# Designing a minibinder for a Bet v I/Major latex protein

Target, a Bet v I/Major latex protein domain-containing protein from Fabaceae: MSLTGKITTEFGILSPATKFFHIIAKQIHHVQNITDHVHHGKVHEGDWHTVGSVRDWTYLVDGKVTRAKEKFEVIDEEKKTLVMKIFDGDVSNQYKLFKVTLQLNDTKDNDGAIIKWTIDYEKLNREIAPPYGHLRYLYKITEDIDAHLLKA

Starting minibinder, 68 residues: MSKEFWLTEEIRVRRDDPLKEAKEYYEEFVKKIREAGFEVLEGKIIIEEDDDDDDDDYAPVTIKILVR

Predicted starting complex, target first:
Amino acid sequence: MSLTGKITTEFGILSPATKFFHIIAKQIHHVQNITDHVHHGKVHEGDWHTVGSVRDWTYLVDGKVTRAKEKFEVIDEEKKTLVMKIFDGDVSNQYKLFKVTLQLNDTKDNDGAIIKWTIDYEKLNREIAPPYGHLRYLYKITEDIDAHLLKA
Amino acid sequence: MSKEFWLTEEIRVRRDDPLKEAKEYYEEFVKKIREAGFEVLEGKIIIEEDDDDDDDDYAPVTIKILVR
Repeated sequence: MSLTGKITTEFGILSPATKFFHIIAKQIHHVQNITDHVHHGKVHEGDWHTVGSVRDWTYLVDGKVTRAKEKFEVIDEEKKTLVMKIFDGDVSNQYKLFKVTLQLNDTKDNDGAIIKWTIDYEKLNREIAPPYGHLRYLYKITEDIDAHLLKA
Repeated sequence: MSKEFWLTEEIRVRRDDPLKEAKEYYEEFVKKIREAGFEVLEGKIIIEEDDDDDDDDYAPVTIKILVR
């Protein structure tokens, strides 16, 4: 059995793709004020929103406070695609590789968007589960961000 | 926001009996997903053959489940 895998969740949101993408790509420092599942974020290296910059996060996964660093590897505004490497902290205790990809697409009738979160991972050993908790975390913060955007 | 959504996992199983291994993994996958707090509504196992596969001993399998 391979230690590598890819898990993906794809679902509809009510906000336009451009507005949702803007929150993550240009305003990620505000997400800790939008959802109670992000407890704290700070810049570790660089700044908040450039390729190669690194943030330090404290967040909630499966009811447990989790710490990790996150690096923007790809920001593609035209394709509304963001690739983030997750490393260090609690994540590195279970995974050798942990990469999160966000992809947003407009719906055909221009009514909201389709969001796709993908986690590419490599486990340290066979006893470690795929990161299902992180996928649920991404769904939850998406729900909170979408709700936030709809109140504006 | 959608209350139901798809979770997809791509794995590699042994080529000698890929459907059997895929079904066994599927059952464990559903169990783990429920333990993670999802309600499982339906599921699919997709075994695709690819001429350009790098791994002769393993076949790619996609598992999709609809959750809430």

The target site includes the N-terminal Met1 and Ser2, a strand from Thr4 to Ile13, and a helical surface bearing Tyr132, Gly133, Leu135, Arg136, Tyr139, Thr142, Glu143 and Asp146. Leu14, Asp62, Tyr121 and Pro130 complete it.

All structures and outcomes here are computed predictions, untested by experiment. Every replacement is made in the binder, and each mutant is compared with the incumbent, the best design so far. The first incumbent is the starting design, which cannot be placed reliably on the target.

## Mutant 1

Problem: Does G37I with F38H reduce binding to the target?

Solution: Yes, it is predicted to reduce it. Both positions lie in a binder loop, which may need glycine's flexibility or a more hydrophobic ring than histidine's. Neither design docks convincingly, so contacts cannot settle the matter. The incumbent stays.

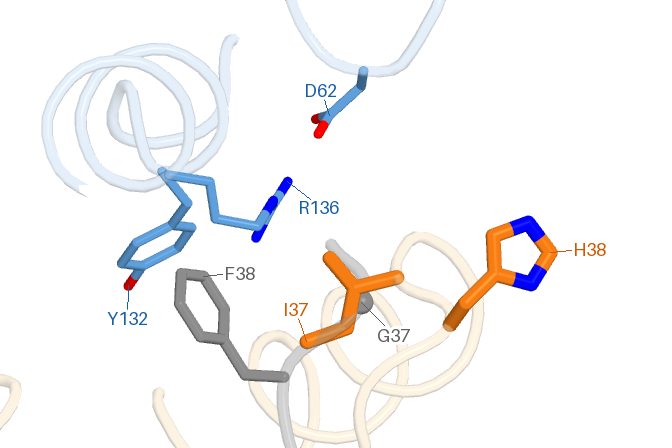
G37I and F38H near target Asp62, Tyr132 and Arg136, with old side chains gray, new ones orange and target residues blue. The close-ups each come from a single predicted structure, whose polar contacts are dashed; the description keeps to bonds found in a majority of the models.

## Mutant 2

Problem: What's the likely effect of E9R with F29Y?

Solution: Likely a loss in binding, as modelled, so neither is kept. One reverses a charge on the binder's first strand, and the other adds a hydroxyl to a ring on its helix. There are no dependable contacts to explain the loss.

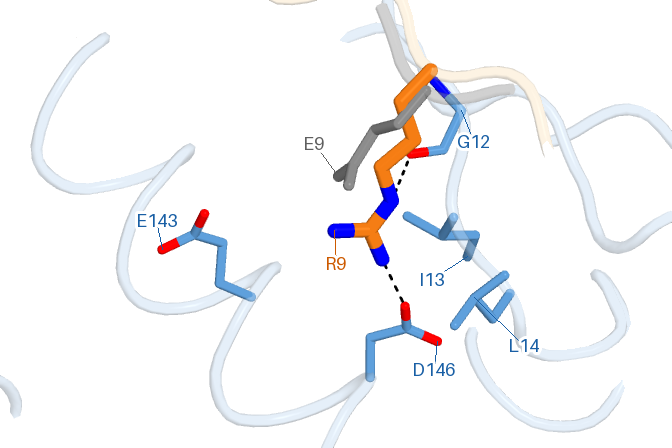
E9R near target Gly12, Ile13, Leu14, Glu143 and Asp146, with the old binder laid onto the new pose.

## Mutant 3

Problem: In short, what is the expected effect of F29L with A36G on binding?

Solution: They are expected to diminish it, and are dropped. Both shrink side chains on the binder's helix, and glycine may also destabilize it, but the binder's placement is too uncertain to show a cause.

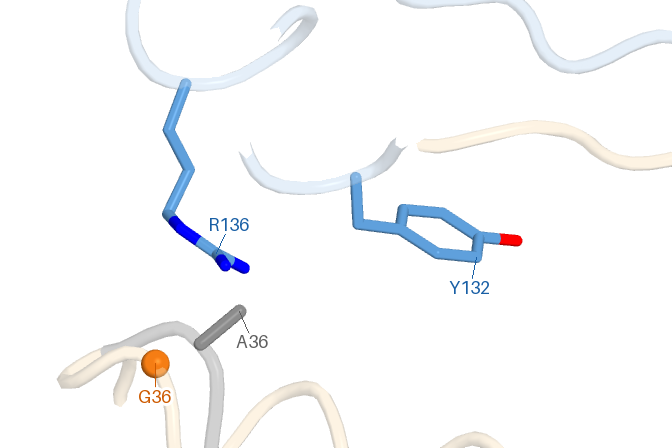
A36G near target Tyr132 and Arg136.

## Mutant 4

Problem: What is the expected affinity change for the mutant with F5W and K32I?

Solution: None to speak of. A larger ring on the binder's strand and a hydrophobic residue on its helix still yield no settled binding mode. The incumbent stays.

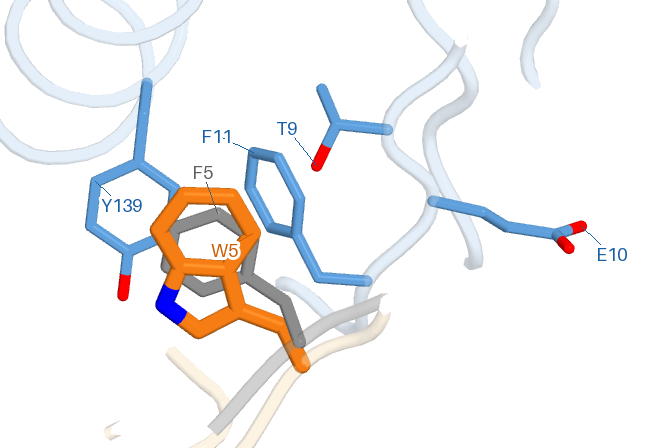
F5W near target Thr9, Glu10, Phe11 and Tyr139.

## Mutant 5

Problem: Does F5Y with R12E reduce binding?

Solution: Yes, modelled binding falls. The binder's first strand gains a hydroxyl and trades a positive charge for a negative one. With docking still uncertain, the reason is unknown, and neither replacement is kept.

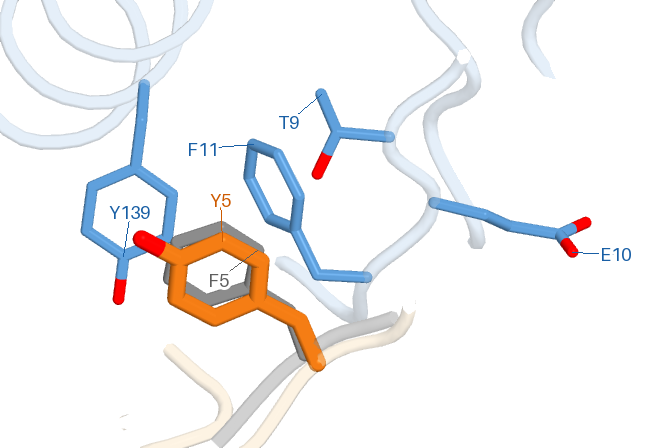
F5Y beside target Thr9, Glu10, Phe11 and Tyr139.

## Mutant 6

Problem: What's the likely effect of M1K with Y25F?

Solution: A loss in binding is predicted. The binder gains a charged side chain at its N-terminus and loses a hydroxyl from its helix. No trustworthy interface emerges to interpret, and the incumbent stands.

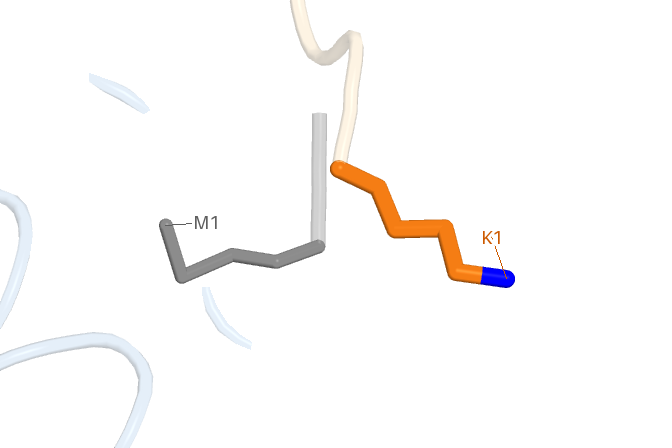
M1K, with the old binder laid onto the new pose and no target residue close enough to draw.

## Mutant 7

Problem: Briefly, how are F5M and L7H expected to affect binding?

Solution: They are expected to have essentially no effect. The mutant does take up a defined position, with binder Met5 against target Phe11 and Tyr139, and binder His7 grazing target Thr8, Thr9 and Leu135. Flexible, hydrophobic methionine suits aromatic neighbours, but plausible contacts do not guarantee a gain. The incumbent stays.

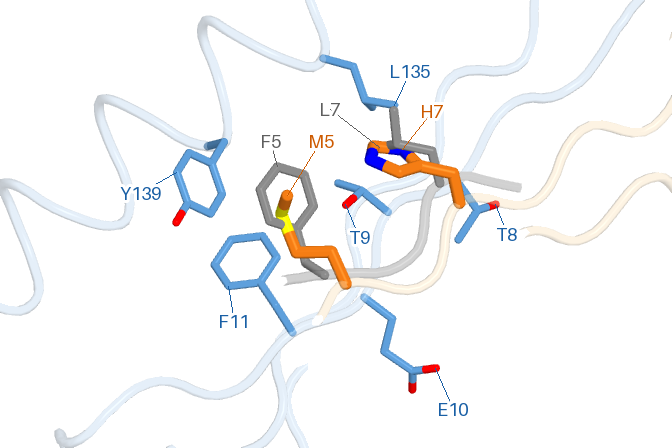
F5M and L7H near target Thr8 to Phe11, Leu135 and Tyr139.

## Mutant 8

Problem: What is the expected affinity change for F5I with E9V?

Solution: A decrease is expected, so both are discarded. Beta-branched residues generally suit strands, but these cost the binder an aromatic ring and a carboxylate. Without a reliable complex, it is unclear which matters.

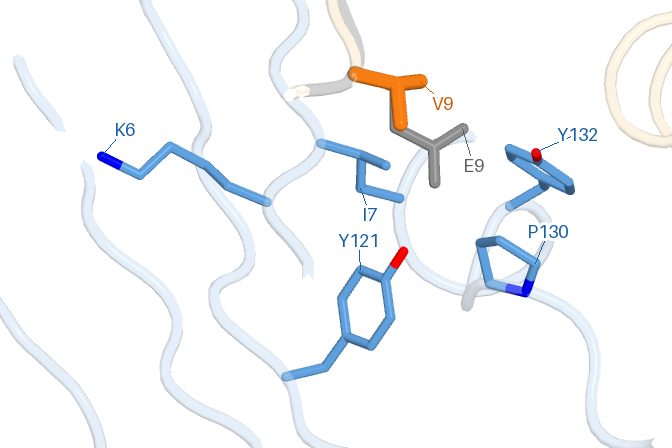
E9V near target Lys6, Ile7, Tyr121, Pro130 and Tyr132.

## Mutant 9

Problem: Does A36L with F38W reduce binding?

Solution: No, it greatly increases predicted binding, and this mutant becomes the incumbent. The previously unplaced binder now docks clearly. Its Leu36 rests against target Asp62, Tyr132 and Gly133, and makes a backbone hydrogen bond to target Arg136. Its Trp38, in the following loop, lies against target Leu135, Arg136 and Tyr139.

Leucine reaches farther than alanine, and tryptophan offers a broad face suited to arginine and aromatic neighbours. Together they probably anchor the binder on the target's helical surface, though their contributions cannot be separated.

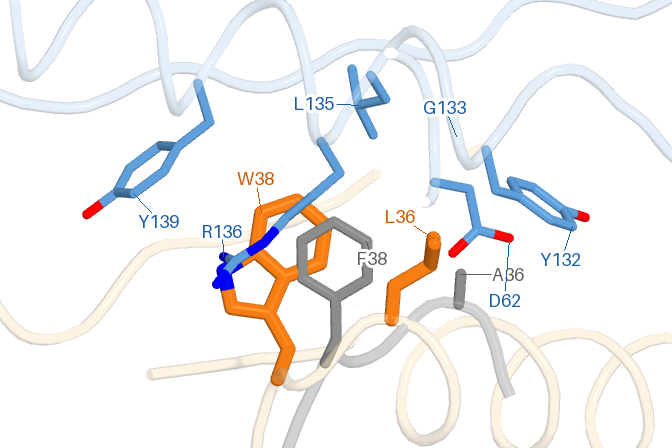
A36L and F38W with target Asp62, Tyr132, Gly133, Leu135, Arg136 and Tyr139.

## Mutant 10

Problem: What's the likely effect of S2H with Y58V?

Solution: Likely no real change, so the incumbent stays. Binder His2 keeps serine's hydrogen bonds to the backbone of target Gly12 and adds packing there, while binder Val58 loses tyrosine's contact with target Met1. Binder Leu7 shifts from target Leu135 to Thr9, and hydrogen bonds from binder Trp6 and Glu9 to target Thr9 and Tyr121, respectively, disappear. These changes may be minor or may cancel.

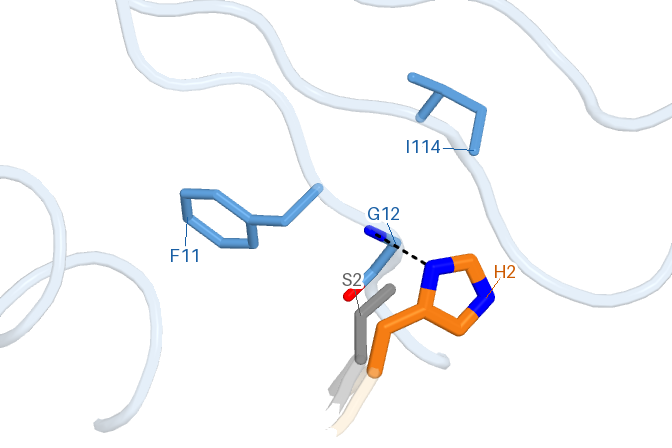
S2H near target Phe11, Gly12 and Ile114.

## Mutant 11

Problem: What is the expected effect of E10G with E21F?

Solution: They are expected to diminish binding sharply, and are rejected. Binder Gly10 keeps the backbone hydrogen bond with target Lys6 but loses glutamate's packing against that oppositely charged residue. Binder Phe21 loses a faint contact with target Met1, and binder Trp38 parts from target Leu135. Glycine may loosen the strand pairing, although the bulky phenylalanine could also contribute.

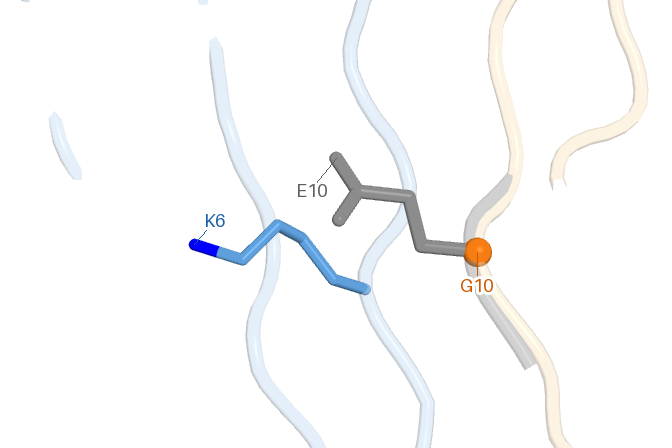
E10G beside target Lys6.

## Mutant 12

Problem: What is the expected affinity change for E9R with I11R?

Solution: A large predicted decrease. In the incumbent, binder Glu9 lies against target Ile7 and Tyr132 and hydrogen-bonds to target Tyr121 and Tyr132, while binder Ile11 makes no lasting contact. The mutant no longer docks reliably. Arginine cannot accept hydrogen bonds as glutamate does, and two long, positive side chains may fit poorly here. Neither is kept.

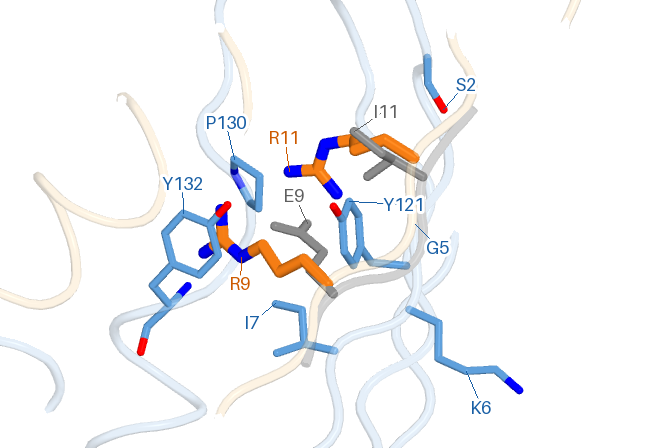
E9R and I11R laid onto the earlier design's pose, near target Ser2, Lys6, Ile7, Tyr121 and Tyr132.

## Mutant 13

Problem: Does T8V with D56P reduce binding?

Solution: No, predicted binding increases, and both join the incumbent. Binder Val8 keeps threonine's backbone hydrogen bond with target Thr8, and binder position 56 has no persistent target contact before or after. The contacts therefore do not explain the gain. Valine may favor the paired strand, or proline may stiffen the binder's acidic loop.

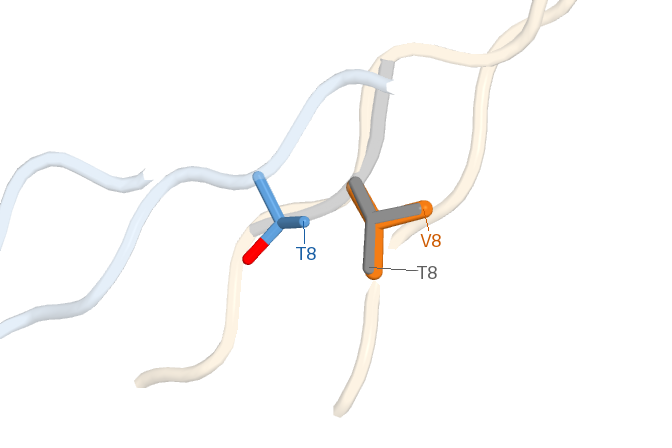
T8V opposite target Thr8.

## Mutant 14

Problem: What's the likely effect of Y25Q with K32A?

Solution: Likely a gain in binding, as computed, making this mutant the incumbent. Binder Gln25, like tyrosine, touches target Met1 and hydrogen-bonds to target Tyr132. Binder Ala32, like lysine, sits against that same Tyr132. Meanwhile, binder Trp6, Leu7 and Glu9 lose their respective contacts with target Thr9, Leu135 and Tyr121.

Added contacts cannot account for the result. Perhaps smaller, helix-friendly residues let the binder's helix settle more comfortably, but neither replacement is tested alone.

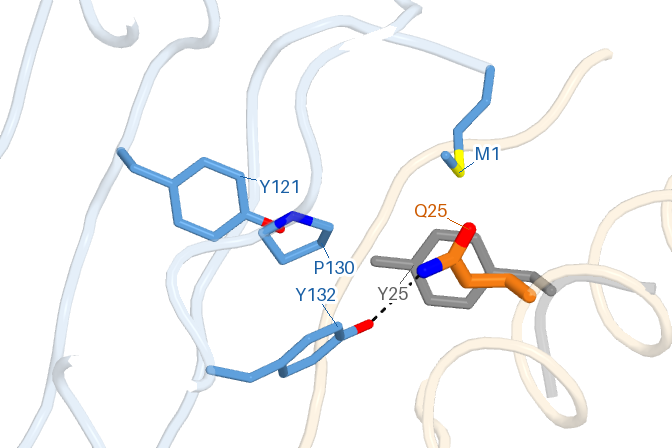
Y25Q near target Met1, Tyr121, Pro130 and Tyr132.

## Mutant 15

Problem: Put simply, how are E21V and Y58F expected to affect binding?

Solution: No appreciable effect is expected, and the incumbent stays. Binder Val21 only brushes target Met1, where glutamate packs and hydrogen-bonds to the backbone. Binder Phe58 keeps target Ser2 but releases Met1, and binder Ile33 leaves target Tyr132. These contacts appear to be dispensable.

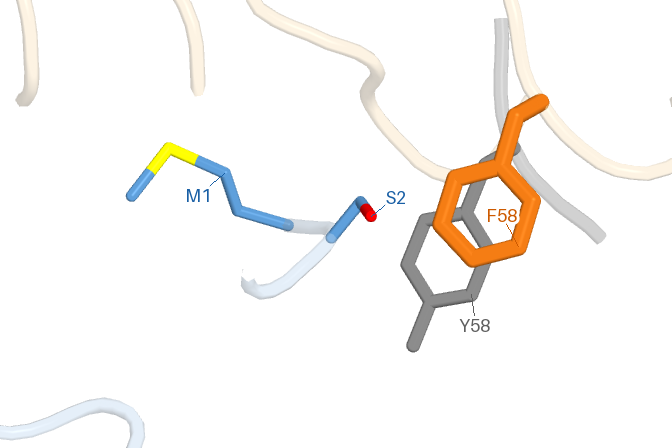
Y58F near target Met1 and Ser2.

## Mutant 16

Problem: What is the expected affinity change for S2R with L7Q?

Solution: Little or none, so neither is kept. Binder Arg2 trades serine's hydrogen bonds with target Gly12 for a salt bridge to target Glu10. Binder Gln7 replaces leucine's glancing contacts with packing against target Thr9 and a hydrogen bond to the Glu10 backbone.

Binder Phe5 also gains target Glu10 and Gly12, but binder Met1 leaves target Phe11, Ile13 and Tyr139 for Gly112. The new polar interactions may merely offset what is lost.

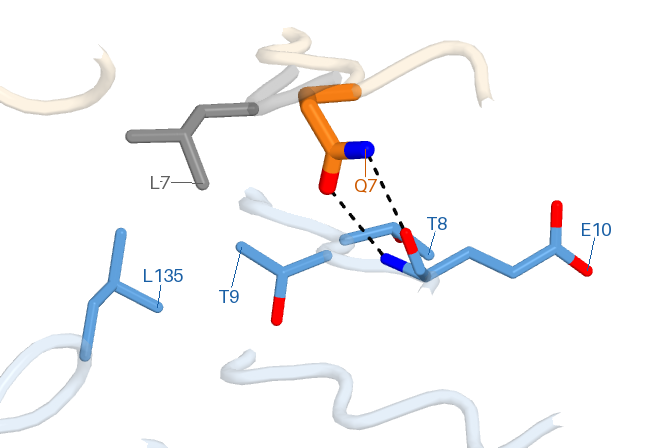
L7Q near target Thr8, Thr9, Glu10 and Leu135.

## Mutant 17

Problem: Does E21T with A32Y reduce binding?

Solution: No, predicted binding holds. Binder Thr21 gives up glutamate's contacts with target Met1, while binder Tyr32 keeps target Tyr132 and also reaches Ala129. The ring may compensate for the loss, or both changes may matter little. The incumbent stays.

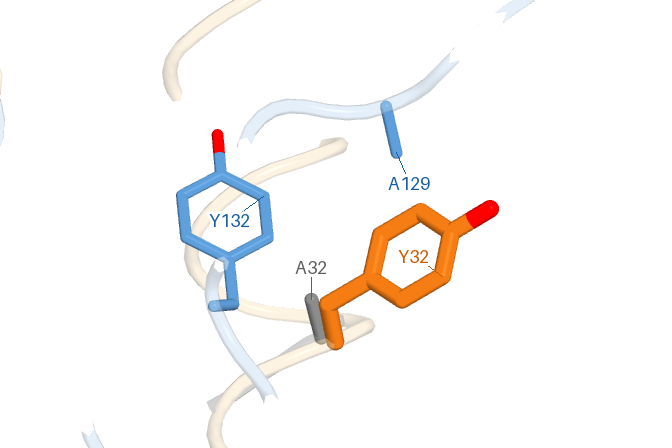
A32Y beside target Ala129 and Tyr132.

## What this target wants from a binder

The best design overall: MSKEFWLVEEIRVRRDDPLKEAKEQYEEFVKAIRELGWEVLEGKIIIEEDDDDDDPDYAPVTIKILVR

It carries T8V, Y25Q, K32A, A36L, F38W and D56P. Its interface is modelled with confidence, and its predicted binding is far better than the starting design's.

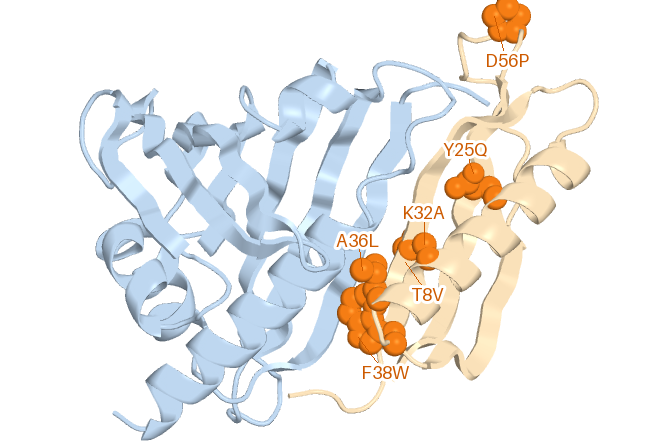
The final complex, with the target pale blue, the binder pale orange and side chains that differ from the start as orange spheres.

The predictions most clearly favor large hydrophobic residues at the end of the binder's helix: Leu36 and Trp38 together, covering the target around Tyr132, Arg136 and Tyr139. Binder Phe29, Ala32 and Ile33 add nonpolar packing around target Tyr132, while binder Glu9 and Gln25 supply its hydrogen-bond partners.

They also favor a strand paired with the target's N-terminal segment. The backbones of binder Ser2, Val8, Glu10 and Arg12 meet target Gly12, Thr8, Lys6 and Ser2, respectively, and the hydrophobic binder Met1 and Phe5 cover target Phe11 and Tyr139. Val8 is favored in company with Pro56, which lies outside the interface.

Binder positions 2, 7, 21, 32 and 58 tolerate some variety. Since replacements come in pairs, blame for any single one is an inference, but the predictions favor keeping both strand glutamates, Glu9 and Glu10. Above all, they favor avoiding arginines at 9 and 11 together, and glycine at 10 combined with phenylalanine at 21.